Q: The target is Listeria glutathione-dependent formaldehyde-activating GFA: MENLQGTCLCGAVRIEIMPKNHDIHACHCEMCRKWTAGPFLCIEALSHVTFSGEEYITEFPSSKWAKRGFCNKCGSTLFYHAVESNEYFMSSELFQLEDFRLVSEIYVDAKPAYYDFKNETKKWTEEEFFKKTYNLFVCAFLSRAYFP

The starting design is a 66-residue minibinder: GLLRELQRILKEAMPAQLEEVDSNDKLSGAEKFMLRRSASPVHYVMSEEIKVIAKAVAEATGEPLN

The predicted pose of the binder on its target:
């Protein structure tokens, strides 16, 4: 994977990433739609995200577990920052993407009826999104508590 | 105490499980994304549950909470 370079609309923020893969993911939750005026389209980066123009990055703590980054000059959506794991889910629209595909949609039960993607994607409701991971992590936690 | 021990176990379990997810060749990229994206809200919910459980157990048993 080659490095991708991207900017906000006004150019004050520059971001360099190594993409984890060529997959694009959509979130239809209400917070994402209020934030971006549409579903949040993101790509995953490997752990080395490089920011320039950090003074122009504001992170809004939208929940106890995540912050939403945007350019404070032009308003461009930059990333969803998962606090505990320290992972960044980057707006796909900051970059000139080639050979990337939309492959998944989360919170499809929160998606309004007035739009749909034609793409064939793996789709999850909020319950599916949360419950599967919760069960997996509870099992991992209990295994460590019982078999340290 | 009890709370610190449960918090330590949780703190260790999340990164280990995420590494297992990433290395699991039976999961699609979409499934791996879903699991990683949901990890933080799940971790938060579990961390709050641990506080409630530890407090209740400490009260019932006399074990030190912290």

How does it sit?

A: All structures and binding effects here are computed, not measured. The binder's first helix lies against the target helix carrying F137 and F141. Its second helix follows that same target helix and also reaches the strands around target Y80, F89 and I106.

Q: With that as the working design, what is expected of V42L+M46F?

A: Binding is likely impaired. In the second helix, residue 42 loses target F137 and residue 46 loses target V138. First-helix contacts slip too, suggesting that the extra bulk fits this hydrophobic surface poorly.

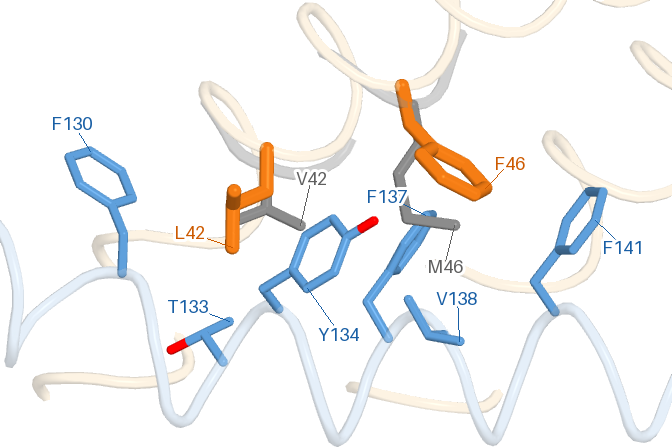
V42L+M46F near target F137 and V138, with old side chains gray, new ones orange and target residues blue. Each close-up shows one of several predicted models, with close polar atoms joined by dashes; the description keeps to bonds found in a majority of the models.

Q: Does F33W+Y44F weaken the interaction?

A: No, predicted binding is essentially unaffected. Both second-helix positions stay aromatic and keep their partners, including target H25 and F89 for residue 33, and target K64 and W65 for residue 44.

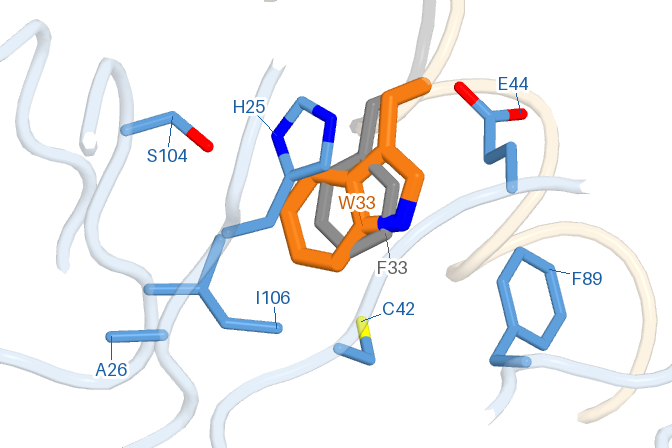
F33W near target H25, F89 and I106.

Q: Is E12L+M14H deleterious?

A: Yes, severely, in the prediction, and no reliable pose emerges. In the first helix, E12 only grazes target R144, whereas M14 rests against target E84, S85 and F137, making methionine the likelier loss.

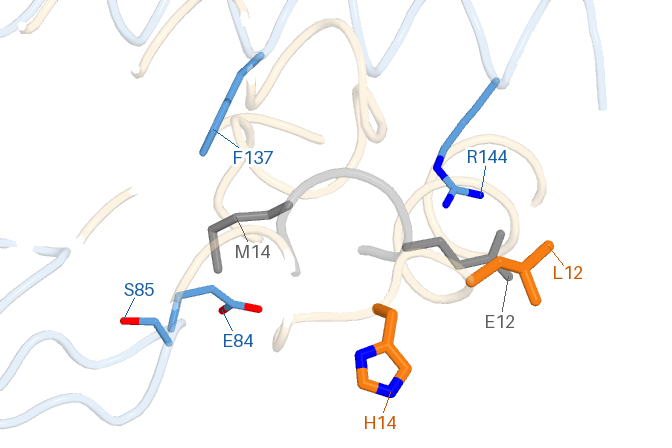
E12L+M14H laid onto the earlier pose, near target E84, F137 and R144.

Q: Does R37V+V42N bind less well than the working design?

A: Yes, it is predicted to bind far less well, and its placement is uncertain. Valine probably cannot match R37's reach to target Y80 and F89, while asparagine brings a polar group to V42's site among target F130, Y134 and F137.

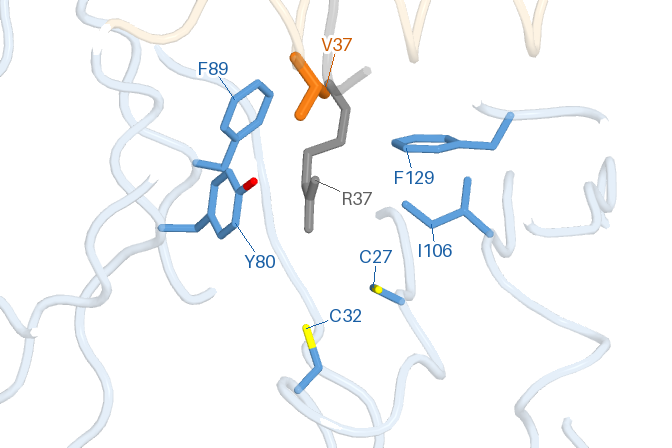
R37V laid onto the earlier pose, near target Y80, F89 and F129.

Q: Does M14R+H43A compromise binding?

A: Yes, modelled binding suffers. R14 gains a salt bridge to target E84 but leaves target S85, and the shortened residue 43 loses target E84. The new charge pair apparently cannot repay the lost packing.

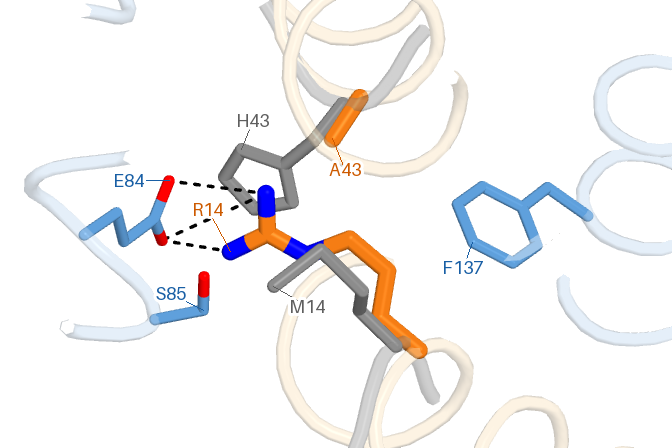
M14R+H43A near target E84, S85 and F137.

Q: Would M34R+R37Y help or hurt?

A: It is expected to hurt badly, leaving no trustworthy pose. Charge may not suit M34's place against target W124 and F129, and a rigid ring may not fit where flexible R37 does.

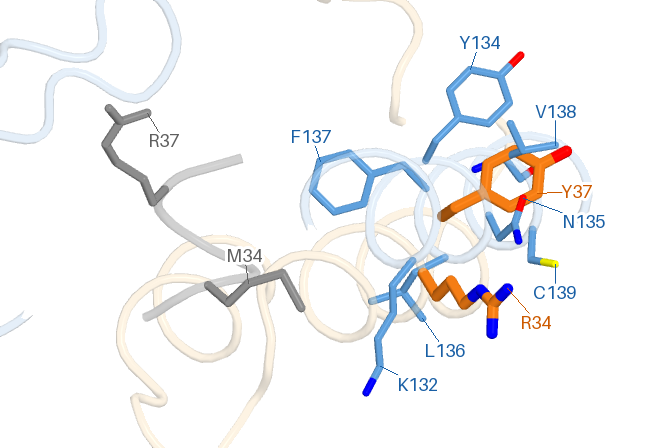
M34R+R37Y laid onto the earlier pose, with target K132, L136 and F137.

Q: What is the expected outcome of S38G+H43F?

A: Binding likely improves, and this becomes the working design. Residue 38 gives up hydrogen bonds to target T133 and the backbone of target F129, while F43 keeps histidine's contact with target E84. Binder R36 gains a salt bridge to target E44. Glycine may let the second helix settle better, but neither change is tested alone.

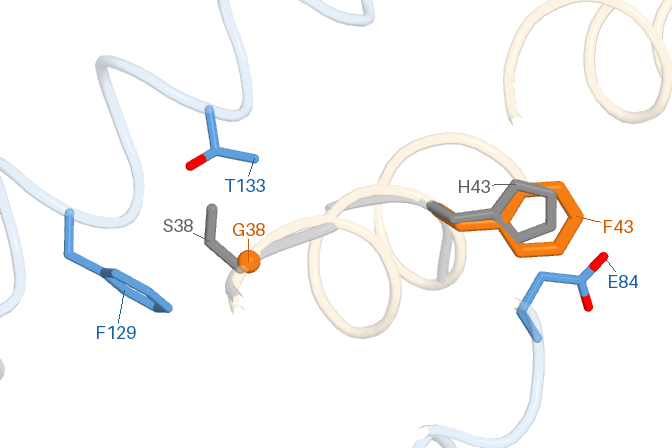
S38G+H43F near target E84, F129 and T133.

Q: Does L10W+D22W weaken the interaction?

A: Yes, the computed interaction is weaker. In the first helix, W10 touches target F137 as well as F141, and W22 meets target K20 and L46. Binder M46 loses target F137, so the large rings may displace existing packing.

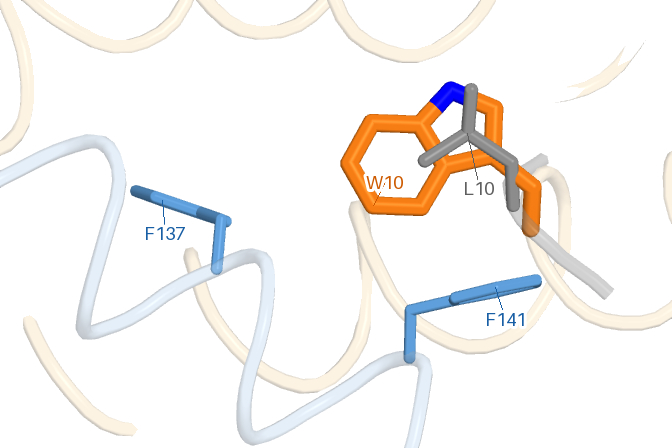
L10W near target F137 and F141.

Q: Is M14Q+D22S deleterious?

A: Yes, strongly so by prediction, with no dependable pose. D22 only brushes target K20, while M14 leans on target F137. This again suggests that more polar side chains suit position 14 poorly.

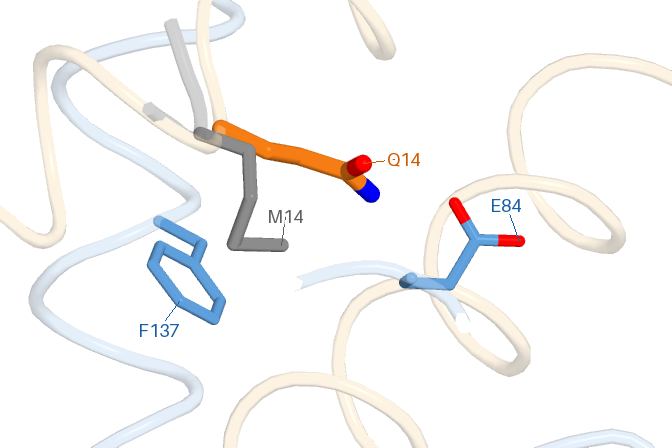
M14Q laid onto the earlier pose, near target E84 and F137.

Q: Does R36K+R37L bind less well?

A: Yes, less well in the model. Residue 36 switches its salt bridge from target E44 to target E87. L37 keeps the hydrophobic neighbors but cannot hydrogen-bond to target Y80. Either arginine's length or polar tip could matter.

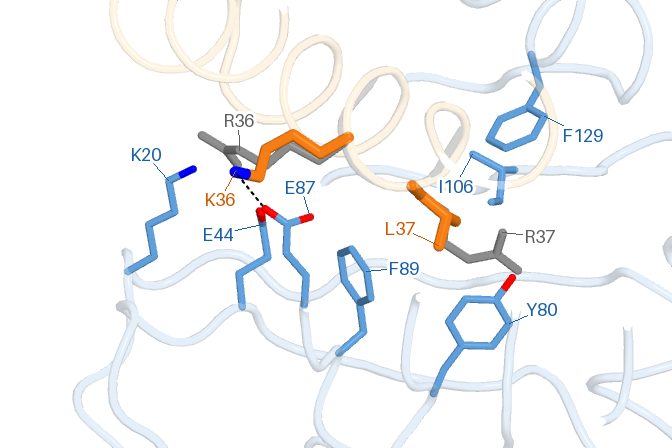
R36K+R37L near target E44, Y80 and E87.

Q: Does L6Y+A39S compromise binding?

A: No, it is predicted to match the working design, which stays unchanged. Y6 keeps target F141 and adds a hydrogen bond to target Y146, while S39 remains against target F137. The added hydroxyls bring no evident net benefit.

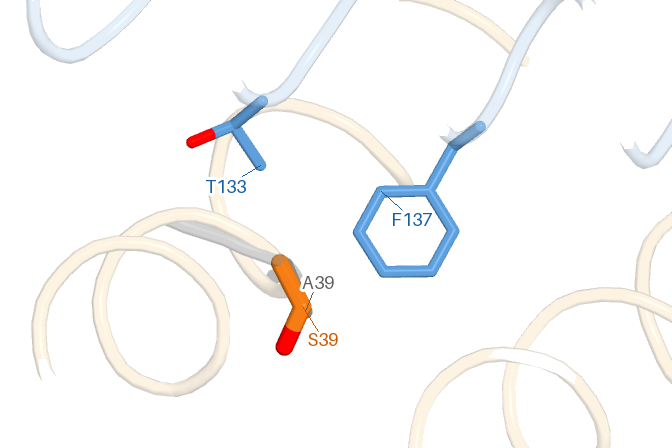
A39S near target T133 and F137.

Q: Would L35P+F43Y help or hurt?

A: It hurts predicted binding greatly, and the pose is unresolved. Proline replaces a leucine lying against target T133 and L136 and probably disrupts the second helix. The tyrosine, at a position facing target E84, may contribute too.

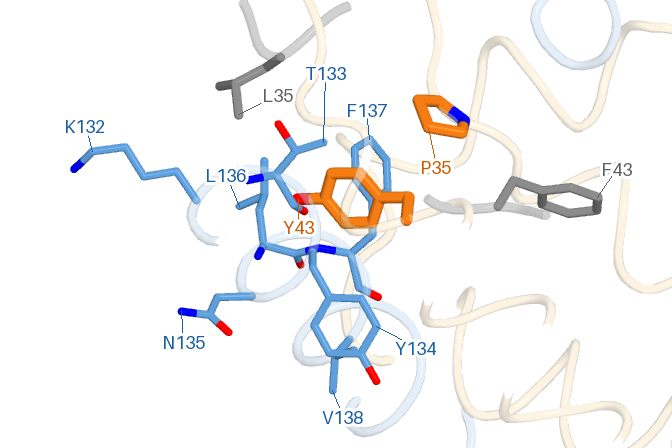
L35P+F43Y laid onto the earlier pose, with target T133, L136 and F137.

Q: How is L6I+A30S expected to fare?

A: Binding is likely much impaired. I6 still touches target F141, while S30, in the second helix, trades packing against target W124 for a hydrogen bond to the backbone of target V103. These modest shifts do not explain so large a drop.

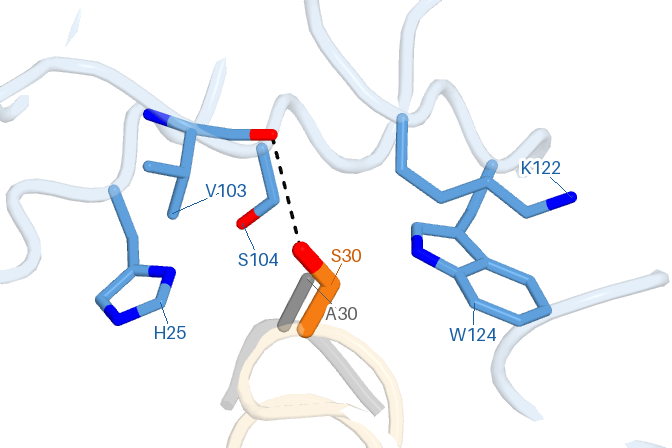
A30S near target V103, K122 and W124.

Q: Does Q17F+P41L weaken the interaction?

A: No, the modelled interaction tightens, and both changes join the working design. F17 sets an aromatic ring against target L136 and F137, where a polar glutamine was. L41 keeps target W65 and adds target F130. Better hydrophobic cover and a second helix freed of proline are both plausible causes, even though binder R37 loses its hydrogen bond to target Y80.

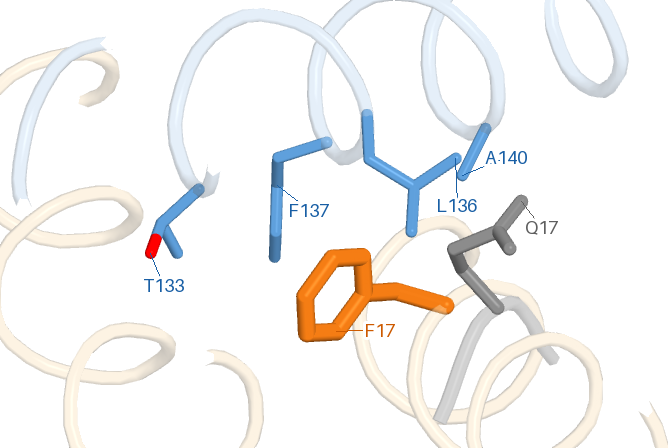
Q17F near target L136, F137 and A140.

Q: Is E12N+F33P deleterious?

A: No, it is computed to be neutral, and is not kept. N12 stays against target R144. P33 retains target H25 and E44 but loses target C42, F89 and I106, so the ring seems less essential than its contacts suggest.

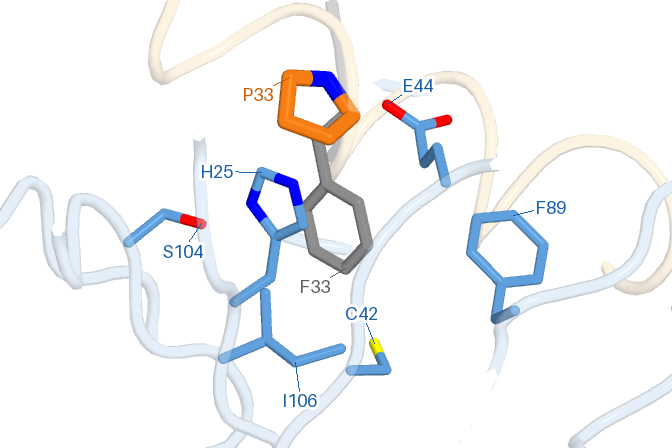
F33P near target H25, E44 and F89.

Q: Does E12A+A16V bind less well?

A: No, about as well by prediction, so the working design stands. Both first-helix positions still touch target R144, and the larger valine also reaches target A140, without apparent gain.

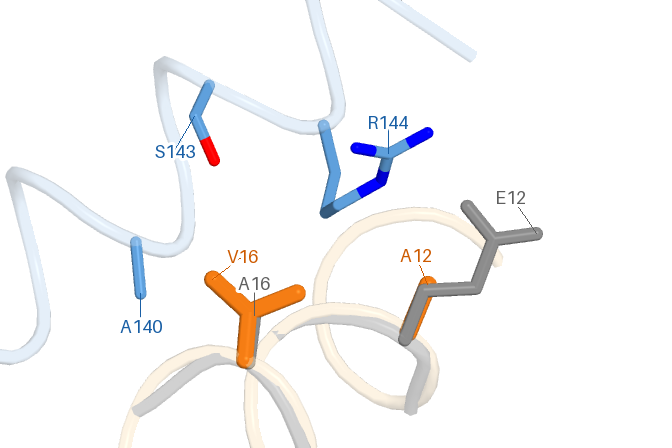
E12A+A16V near target A140 and R144.

Q: Does F33W+F43P compromise binding?

A: Yes, predicted binding falls sharply. W33 keeps its neighbors and adds target S104, but P43 loses steady contact with target E84 and F137. Since F33W is tolerated in an earlier pairing, proline distorting the second helix is the likelier cause.

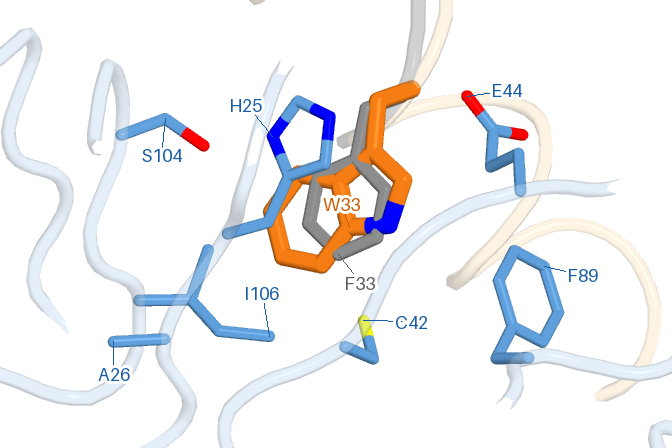
F33W near target H25, F89 and S104.

Q: Would A13M+G38L help or hurt?

A: It is expected to hurt a great deal. M13 touches the same target F137, A140 and F141 as alanine, while L38 presses on target F129 and T133, which glycine only skims. Bulk at either site may wedge the helices away from the target.

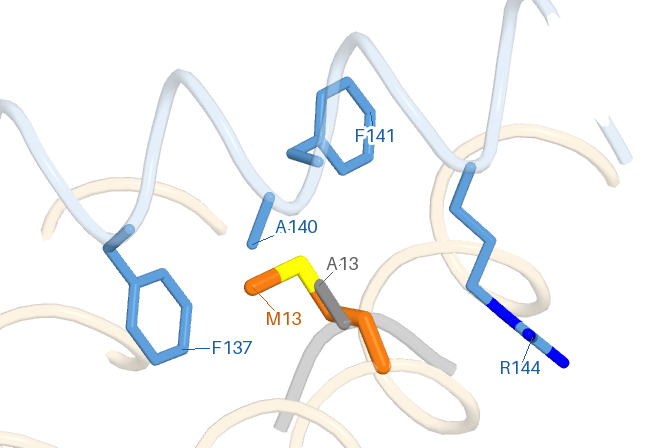
A13M near target F137, A140 and F141.

Q: What is expected of F33H+F43H?

A: Binding is likely comparable, and neither change is kept. H33 loses target C42 and I106 but hydrogen-bonds to target E44, and H43 retains target E84 and F137. Tolerance of histidine at 43 hints that glycine matters more in S38G+H43F, without proving it.

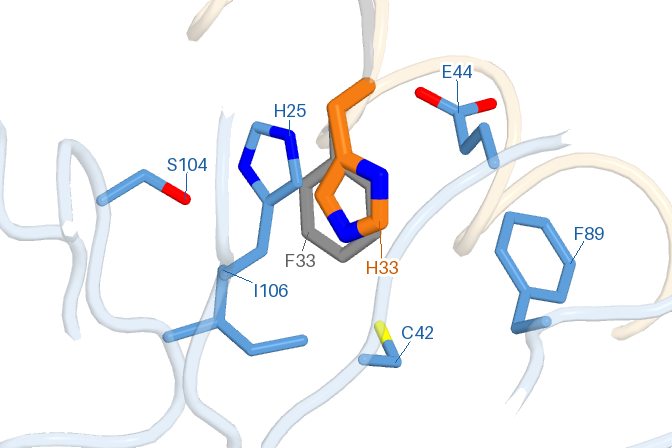
F33H near target H25, E44 and F89.

Q: Which design is best overall?

A: The one carrying Q17F+S38G+P41L+H43F, predicted to bind far better than the start, with a confidently modelled interface: GLLRELQRILKEAMPAFLEEVDSNDKLSGAEKFMLRRGASLVFYVMSEEIKVIAKAVAEATGEPLN

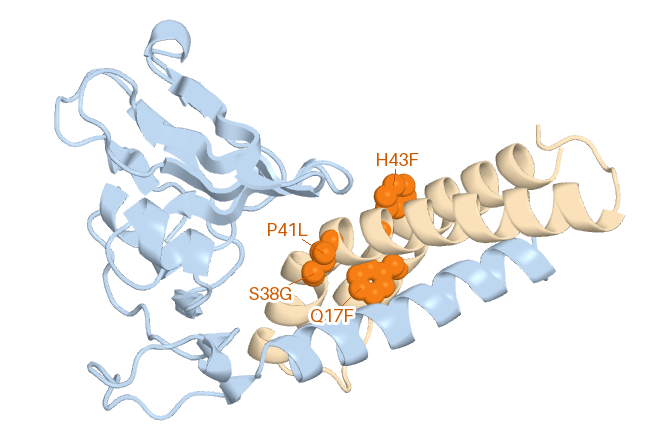
The final complex, with the target pale blue, the binder pale orange and side chains that differ from the start as orange spheres.

Q: What does this target want from a binder?

A: The predictions favor well-fitted hydrophobic cover of the target helix from F129 to F141, supplied by binder L10, M14, F17, M34, L35, L41, V42 and M46. They favor arginine at binder 36, pairing with target E44, and at binder 37, reaching target Y80 and F89. Small residues appear to suit binder positions 13, 30 and 38, while 12 and 33 accept varied side chains, and 43 takes phenylalanine or histidine.

They disfavor polar replacements for binder M14, extra bulk at the closely packed positions 13, 38, 42 and 46, and proline at 35 or 43, although it is tolerated at 33. Because the changes come in pairs, each single-position preference remains an inference.